The starting design was a nanobody (VHH) that sat against a helical face of its target, a sulfurtransferase from Gammaproteobacteria. All structures and binding effects described here were computed, and none was measured in an experiment.

Target sequence: MTHSIEFNGHYFDTDVQGFLKDRLLWSEELGRELARRDGVELTDEHWEVIHYFREYYDDYNIPPPIRMVIRVFKKAFGEEKANSRYLLSLFPEGATKSASKYAGLPKPKNCK

Starting nanobody: EVQLVESGGGLVQAGGSLRLSCVASGIISERLIMAWYRQPPGNERDWVATIYGDKTYYADSVKGRFTVSRDNAKNTLYLQMNSLEPEDTATYYCWDYKDDIWGQGTLVTVSS

This is the structural model for those sequences.
């Protein structure tokens, strides 16, 4: 079943949960709009995770495993940003699902 | 195959400046996250600075004195080190998040 959202005079196809169907149509502005519809204001800290998800997906066609996010963030930012509690504070419904959605990526396998 | 090669180290008097370079061979696209680390003699490797997209981050001990930058056309990460102190003596390493690899390091010796 196909759904869409309207943003700045354009229509973007999504699934029923708002996951963008064509990730090549994504922009940071659209990512902010997807988050806004969930009641989330994206901060610089959110964008660090969202951009990493897009870069990883470009290479591997899957979202990064959370253990890999933590490993990379530890090396990039230190321990404060390198744990599950931190990621949950940014994405209360789960980093894999929410960061994929706001990054304009397909809904992750094994997410409800 | 990706390799990182640091250069620009050497002997410098306290208060002097050096510019380190890290050339990433085998990488043809912009890296989202790159960082500088250093390992003082007999000590563990310490985080120095990170470039993440357009943003830069610094350890407190180098803030205001060191500047990380990059030239994506040359696949080169830079570390401009000013107002060097003997405590900055270390082997400096470049790190790339995508392949989670390190360079071989470049030695910086700051004499008093």
């Amino acid at each position: 079943m196909t759904h869409s959202i309207e943003f700045n005079g354009h229509y973007f196809d999504t699934d029923v949960q708002g996951f963008l169907k064509d990730r090549l149509l994504w922009s940071e502005e659209l990512g902010r709009e997807l988050a806004r519809r969930d009641g989330v204001e994206l901060t610089d800290e959110h964008w660090e995770v969202i951009h990493y998800f897009r870069e990883y997906y470009d290479d591997y066609n899957i979202p990064p495993p959370i253990r890999m996010v933590i490993r990379v963030f530890k090396k990039a930012f230190g321990e404060e940003k390198a744990n599950s509690r931190y990621l949950l504070s940014l994405f209360p419904e789960g980093a894999t699902k929410s960061a994929s959605k706001y990054a304009g990526l397909p809904k992750p396998k094994n997410c409800k | 195959e990706v390799q990182l090669v640091e250069s620009g180290g050497g002997l410098v008097q306290a208060g002097g400046s050096l510019r380190l370079s890290c050339v990433a061979s085998g990488i043809i696209s912009e890296r989202l996250i790159m960082a500088w680390y250093r390992q003082p003699p007999g000590n563990e490797r310490d985080w120095v600075a990170t470039i993440y997209g357009d943003k830069t981050y610094y350890a407190d001990s180098v803030k205001g004195r060191f500047t990380v930058s990059r030239d994506n056309a040359k696949n080169t990460l830079y570390l401009q080190m000013n107002s060097l102190e003997p405590e900055d003596t270390a082997t400096y390493y470049c790190w790339d998040y995508k392949d989670d690899i390190w360079g071989q390091g470049t030695l910086v010796t700051v004499s008093s």

Residues are numbered sequentially along each chain, not by an antibody scheme, and belong to the binder unless assigned to the target. CDR1 rested near target H51 and E55, while CDR2 reached target D44, E48, A76 and F77. CDR3 combined aromatic packing with salt bridges, and framework Y37 hydrogen-bonded to the backbone of target K75.

## Variant 1

I33M+Y52P+W95N replaced an isoleucine that only brushed the target, a tyrosine against target E48 and F77, and a tryptophan on target K75 and A76. Predicted affinity fell relative to the start. No reliable pose emerged, perhaps because two broad aromatic surfaces were lost together.

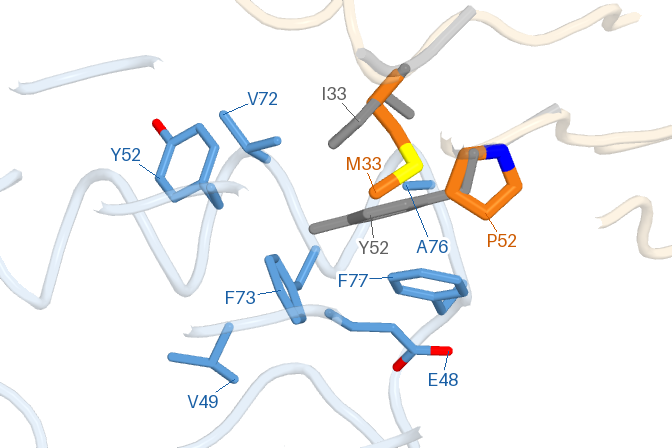
Y52P and I33M are laid onto the earlier pose near target E48, V72 and F77, with old side chains gray, new ones orange and target residues blue. Each close-up shows one of several predicted models, with close polar atoms joined by dashes; the discussion ignores those that don't recur across predictions.

## Variant 2

E30K+Y52K+D100Y altered a marginal contact with target E55, the ring on target E48 and F77, and the aspartate paired with target R71 and K75. The variant ranked below the start, and its placement was uncertain. Removing an acid from between two basic partners may have contributed.

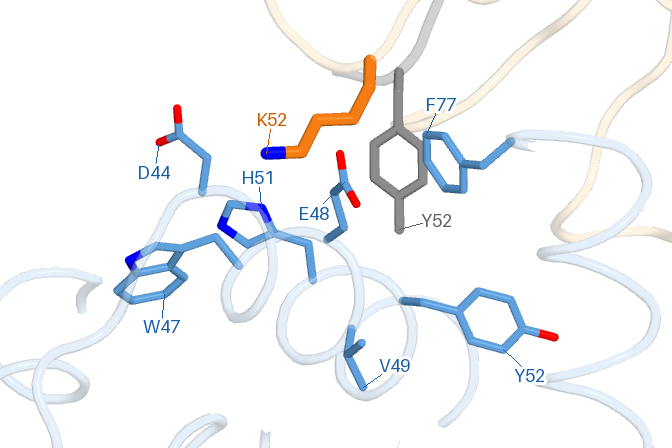
Y52K is shown with target E48, H51 and F77.

## Variant 3

In T50V+W95R+D100W, the threonine had hydrogen-bonded to the backbone of target A76, while W95 and D100 had both engaged target K75. The set was predicted to be harmful and gave no dependable pose. Valine lacks threonine's hydroxyl, and exchanging a negative charge for a positive one near the target lysine was plausibly unfavorable.

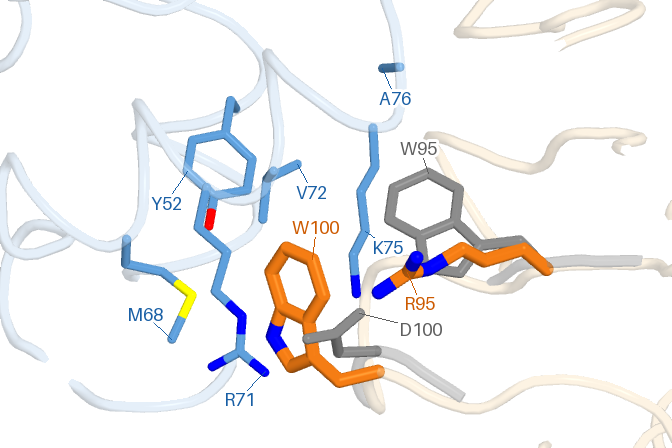
D100W and W95R are laid onto the earlier pose beside target R71, K75 and A76.

## Variant 4

K55R+W95Y+Y97H changed the lysine paired with target D44, the tryptophan on target K75 and A76, and the tyrosine on target Y52 and V72. It ranked worse than the start. The new contacts could not be established, though the two smaller rings may have covered the target less well.

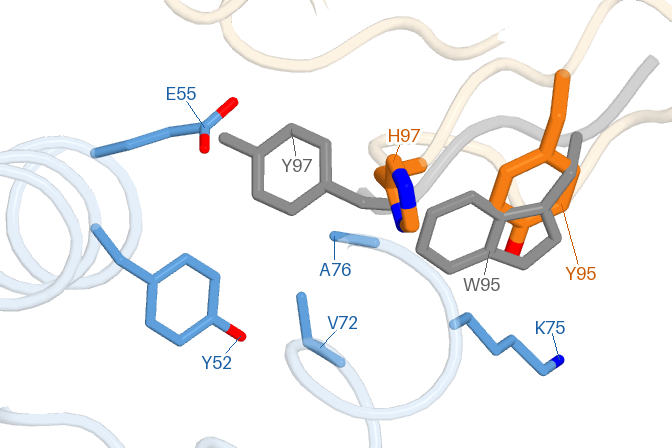
Y97H and W95Y appear with target Y52, V72 and K75.

## Variant 5

Y52E+Y97R+K98R replaced the rings on target F77 and V72, along with the lysine bridging target E55 and D59. These changes were predicted to diminish binding, and no pose was convincing. One possible cost was repulsion between the new glutamate and target E48.

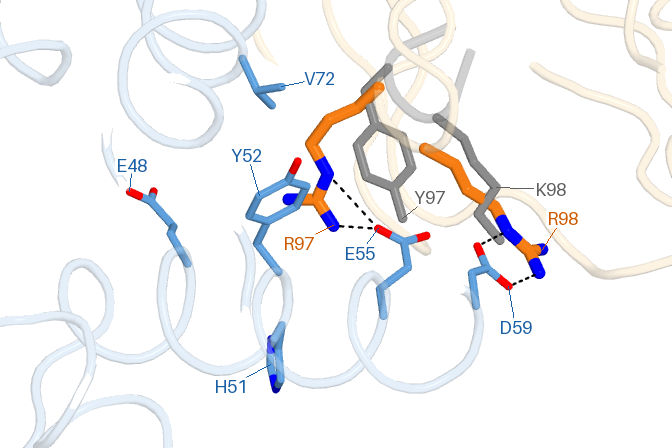
K98R and Y97R are shown near target E55, D59 and V72.

## Variant 6

Y52V+Y97N+D100E exchanged the same two tyrosines and lengthened the acid facing target R71 and K75. Predicted affinity fell. With the binding geometry unresolved, the loss could not be traced to any one change.

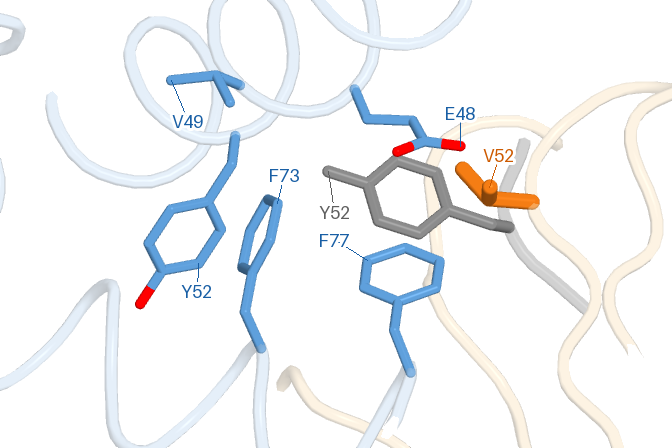
Y52V appears among target E48, V49 and F77.

## Variant 7

E30R+K55N+D100Q reversed a peripheral charge near target E55 and neutralized the partners of target D44, R71 and K75. It ranked lower, leaving the start as the running best. No trustworthy pose resulted, possibly because amides cannot reproduce salt bridges.

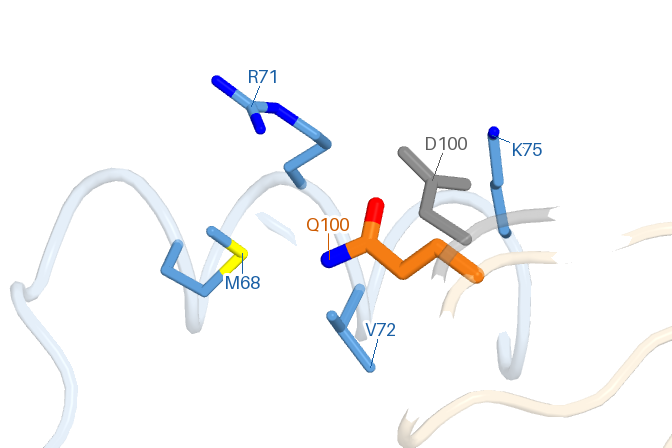
D100Q is shown with target R71 and K75.

## Variant 8

L32Y+Y57V+Y97Q involved all three loops. L32 had lain on target H51, Y52 and E55, and Y97 on target Y52 and V72. Y57 had touched target F77 and hydrogen-bonded to target E48. Predicted affinity rose, and all three changes entered the running best.

Y32 retained target H51 and E55, V57 retained target F77, and Q97 retained target V72. Elsewhere, K55 gained a salt bridge to target E28, while binder Y52 lost its hydrogen bond to the backbone of target E48 and D100 lost its bridge to target R71. Smaller side chains at 57 and 97 may have let the nanobody settle differently, but the contacts alone did not explain the gain.

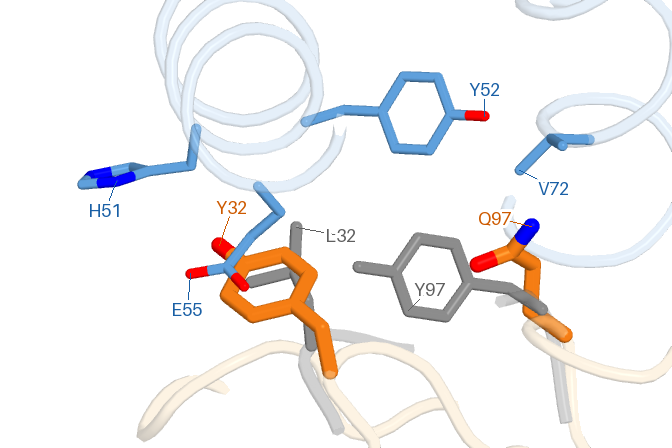
L32Y and Y97Q appear with target H51, Y52, E55 and V72.

## Variant 9

T50L+V57F+W95Y enlarged two residues touching target F77 and reduced the ring on target K75 and A76. It ranked far below variant 8 and could not be placed reliably. Crowding around target F77 and loss of the threonine's hydrogen bond were plausible causes.

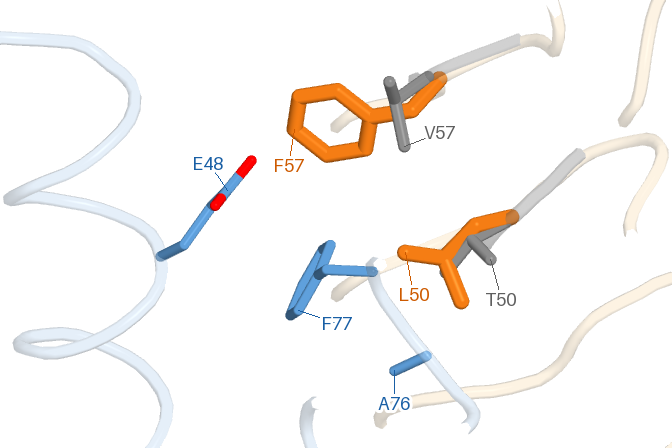
V57F and T50L are laid onto the earlier pose near target E48, A76 and F77.

## Variant 10

Y32Q+T50F+Y52H changed the ring on target H51 and E55, the threonine bonded to target A76, and the ring on target E48 and F77. Predicted affinity fell sharply. The pose was uncertain, but phenylalanine may have been too bulky for the threonine's site.

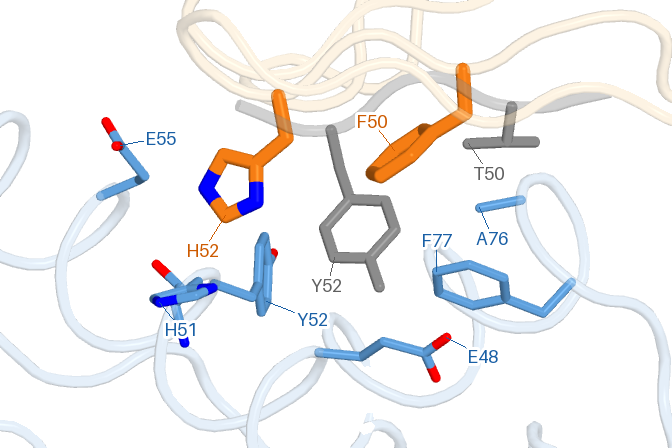
Y52H and T50F are shown with target E48, A76 and F77.

## Variant 11

In Y32E+Q97D+K98R, the outgoing residues had met target H51 and E55, target V72, and target D59, respectively. The combination was predicted to be very harmful, with no well-defined pose. Two added carboxylates near target E55 could have been repelled.

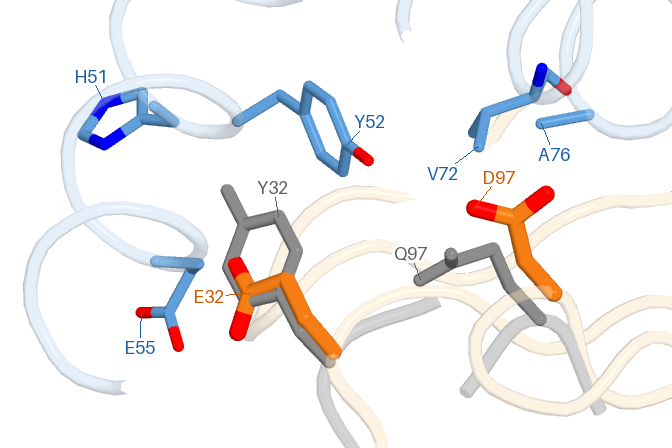
Q97D and Y32E are laid onto the earlier pose beside target H51, E55 and V72.

## Variant 12

W95D+Q97I+D100W replaced both CDR3 partners of target K75 and the glutamine on target V72. The variant ranked far worse than the running best. Its contacts remained uncertain, but the result suggested that the ring and the acid could not simply trade places.

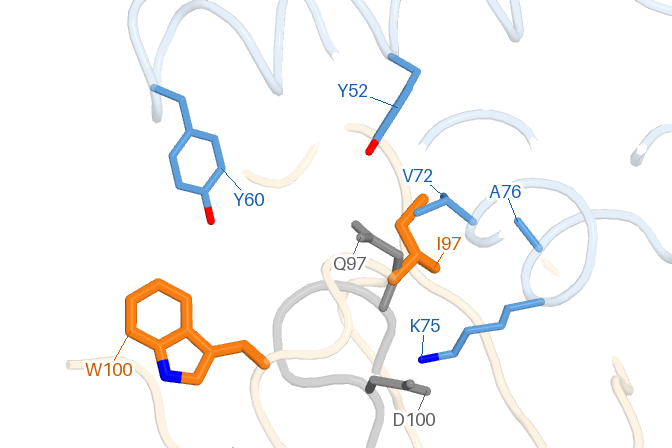
Q97I and D100W appear near target Y52, V72 and K75.

## Variant 13

Y32S+T50A+D100A shortened the residues meeting target H51, A76 and K75. It was predicted to diminish binding greatly and yielded no credible pose. The likely cost was giving up packing surface, a hydrogen bond and a salt bridge at once.

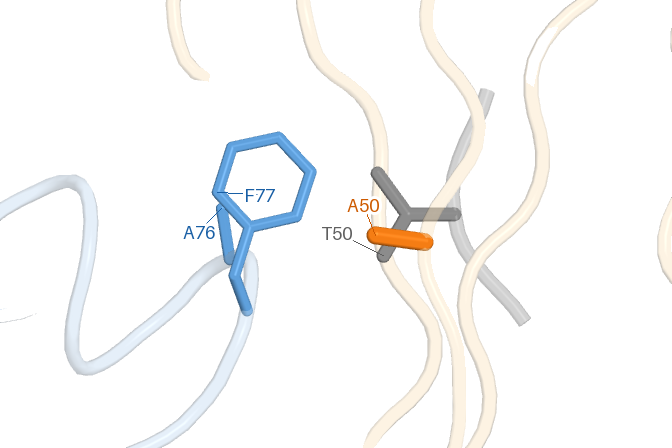
T50A is shown beside target A76 and F77.

## Variant 14

I33W+K55Y+Q97M altered the isoleucine grazing target Y52, V72 and A76, the lysine paired with target E28, and the glutamine on target V72. It ranked much lower than variant 8. No pose could be trusted, although an oversized tryptophan or the missing positive charge might have been responsible.

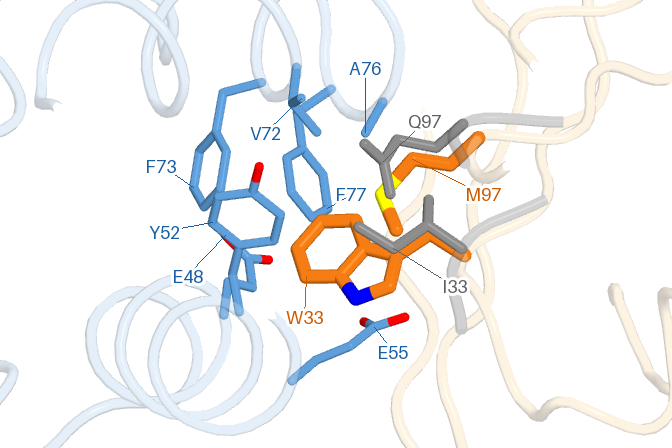
I33W and Q97M appear among target Y52, V72 and A76.

## Variant 15

Y32L+Y52V+K55R restored leucine in place of the ring on target H51 and E55, shrank the residue on target E48 and F77, and exchanged the lysine paired with target E28. The set was predicted to boost binding greatly and became the running best.

L32 regained contact with target Y52, and V52 kept both of the tyrosine's packing partners. R55 formed salt bridges with target E28 and D44 and lay against target D44 and W47, despite the like charge of nearby target R32. Its broad guanidinium group probably suited this acidic and aromatic patch. Yet K55R and Y52V had each appeared in a lower-ranked variant, so context seemed to matter, and no single change could take the credit.

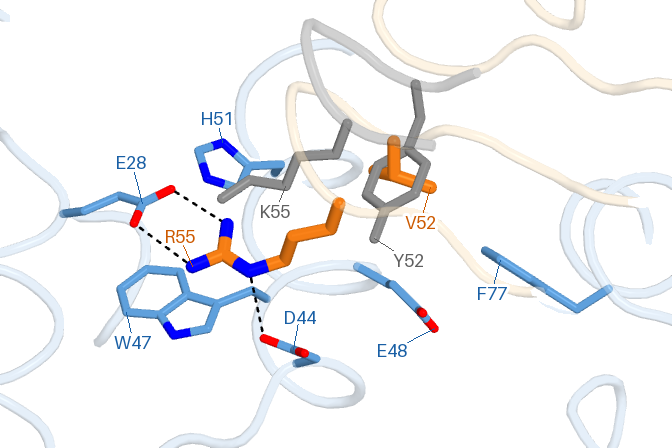
K55R and Y52V are shown with target E28, D44, W47, E48 and F77.

## Variant 16

L32Q+V57Y+D100E changed the leucine on target H51, Y52 and E55, the valine on target F77, and the aspartate paired with target K75. Predicted affinity fell steeply from variant 15, and the placement became uncertain. Glutamine may have packed less well than leucine, or the larger residues at 57 and 100 may have fitted poorly.

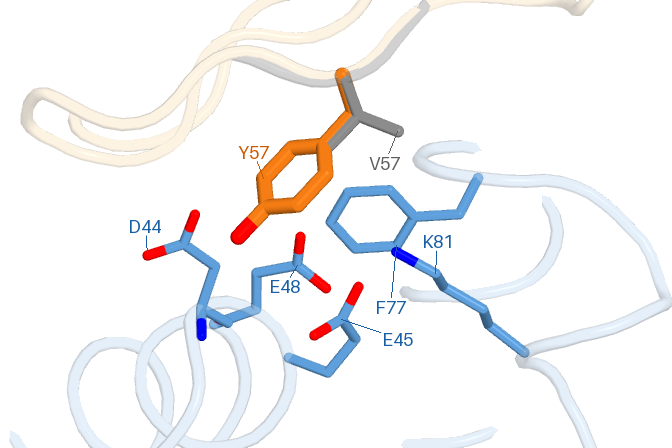
V57Y is laid onto the earlier pose near target E48, F77 and K81.

## The final design and what the target favored

Variant 15 was the best overall. It carried Y52V+K55R+Y57V+Y97Q, ranked far above the start and had a confidently predicted interface.

Final nanobody: EVQLVESGGGLVQAGGSLRLSCVASGIISERLIMAWYRQPPGNERDWVATIVGDRTVYADSVKGRFTVSRDNAKNTLYLQMNSLEPEDTATYYCWDQKDDIWGQGTLVTVSS

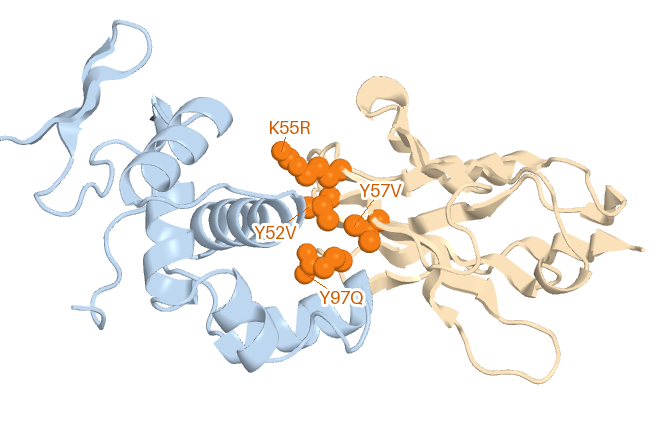
The final complex is shown with the target pale blue, the binder pale orange and side chains differing from the start as orange spheres.

The predictions favored compact nonpolar side chains against the target's aromatic residues: valines at 52 and 57 on target F77, and leucine at 32 on target H51 and Y52. Neutral Q97 met target V72. Target K75 and A76 appeared to form an anchor, covered by W95 and offering backbone hydrogen bonds to binder Y37, W47 and T50. Complementary charges completed the interface, with R55 facing target E28 and D44, K98 facing target D59, and D100 facing target K75.

The predictions went against every variant that replaced the small hydroxyl residue at 50, the tryptophan at 95 or the aspartate at 100. They also disfavored variants that neutralized position 55, enlarged position 33 or put acids near target E48 and E55. Because the changes always came in groups, these preferences applied to combinations and were not established for any residue alone.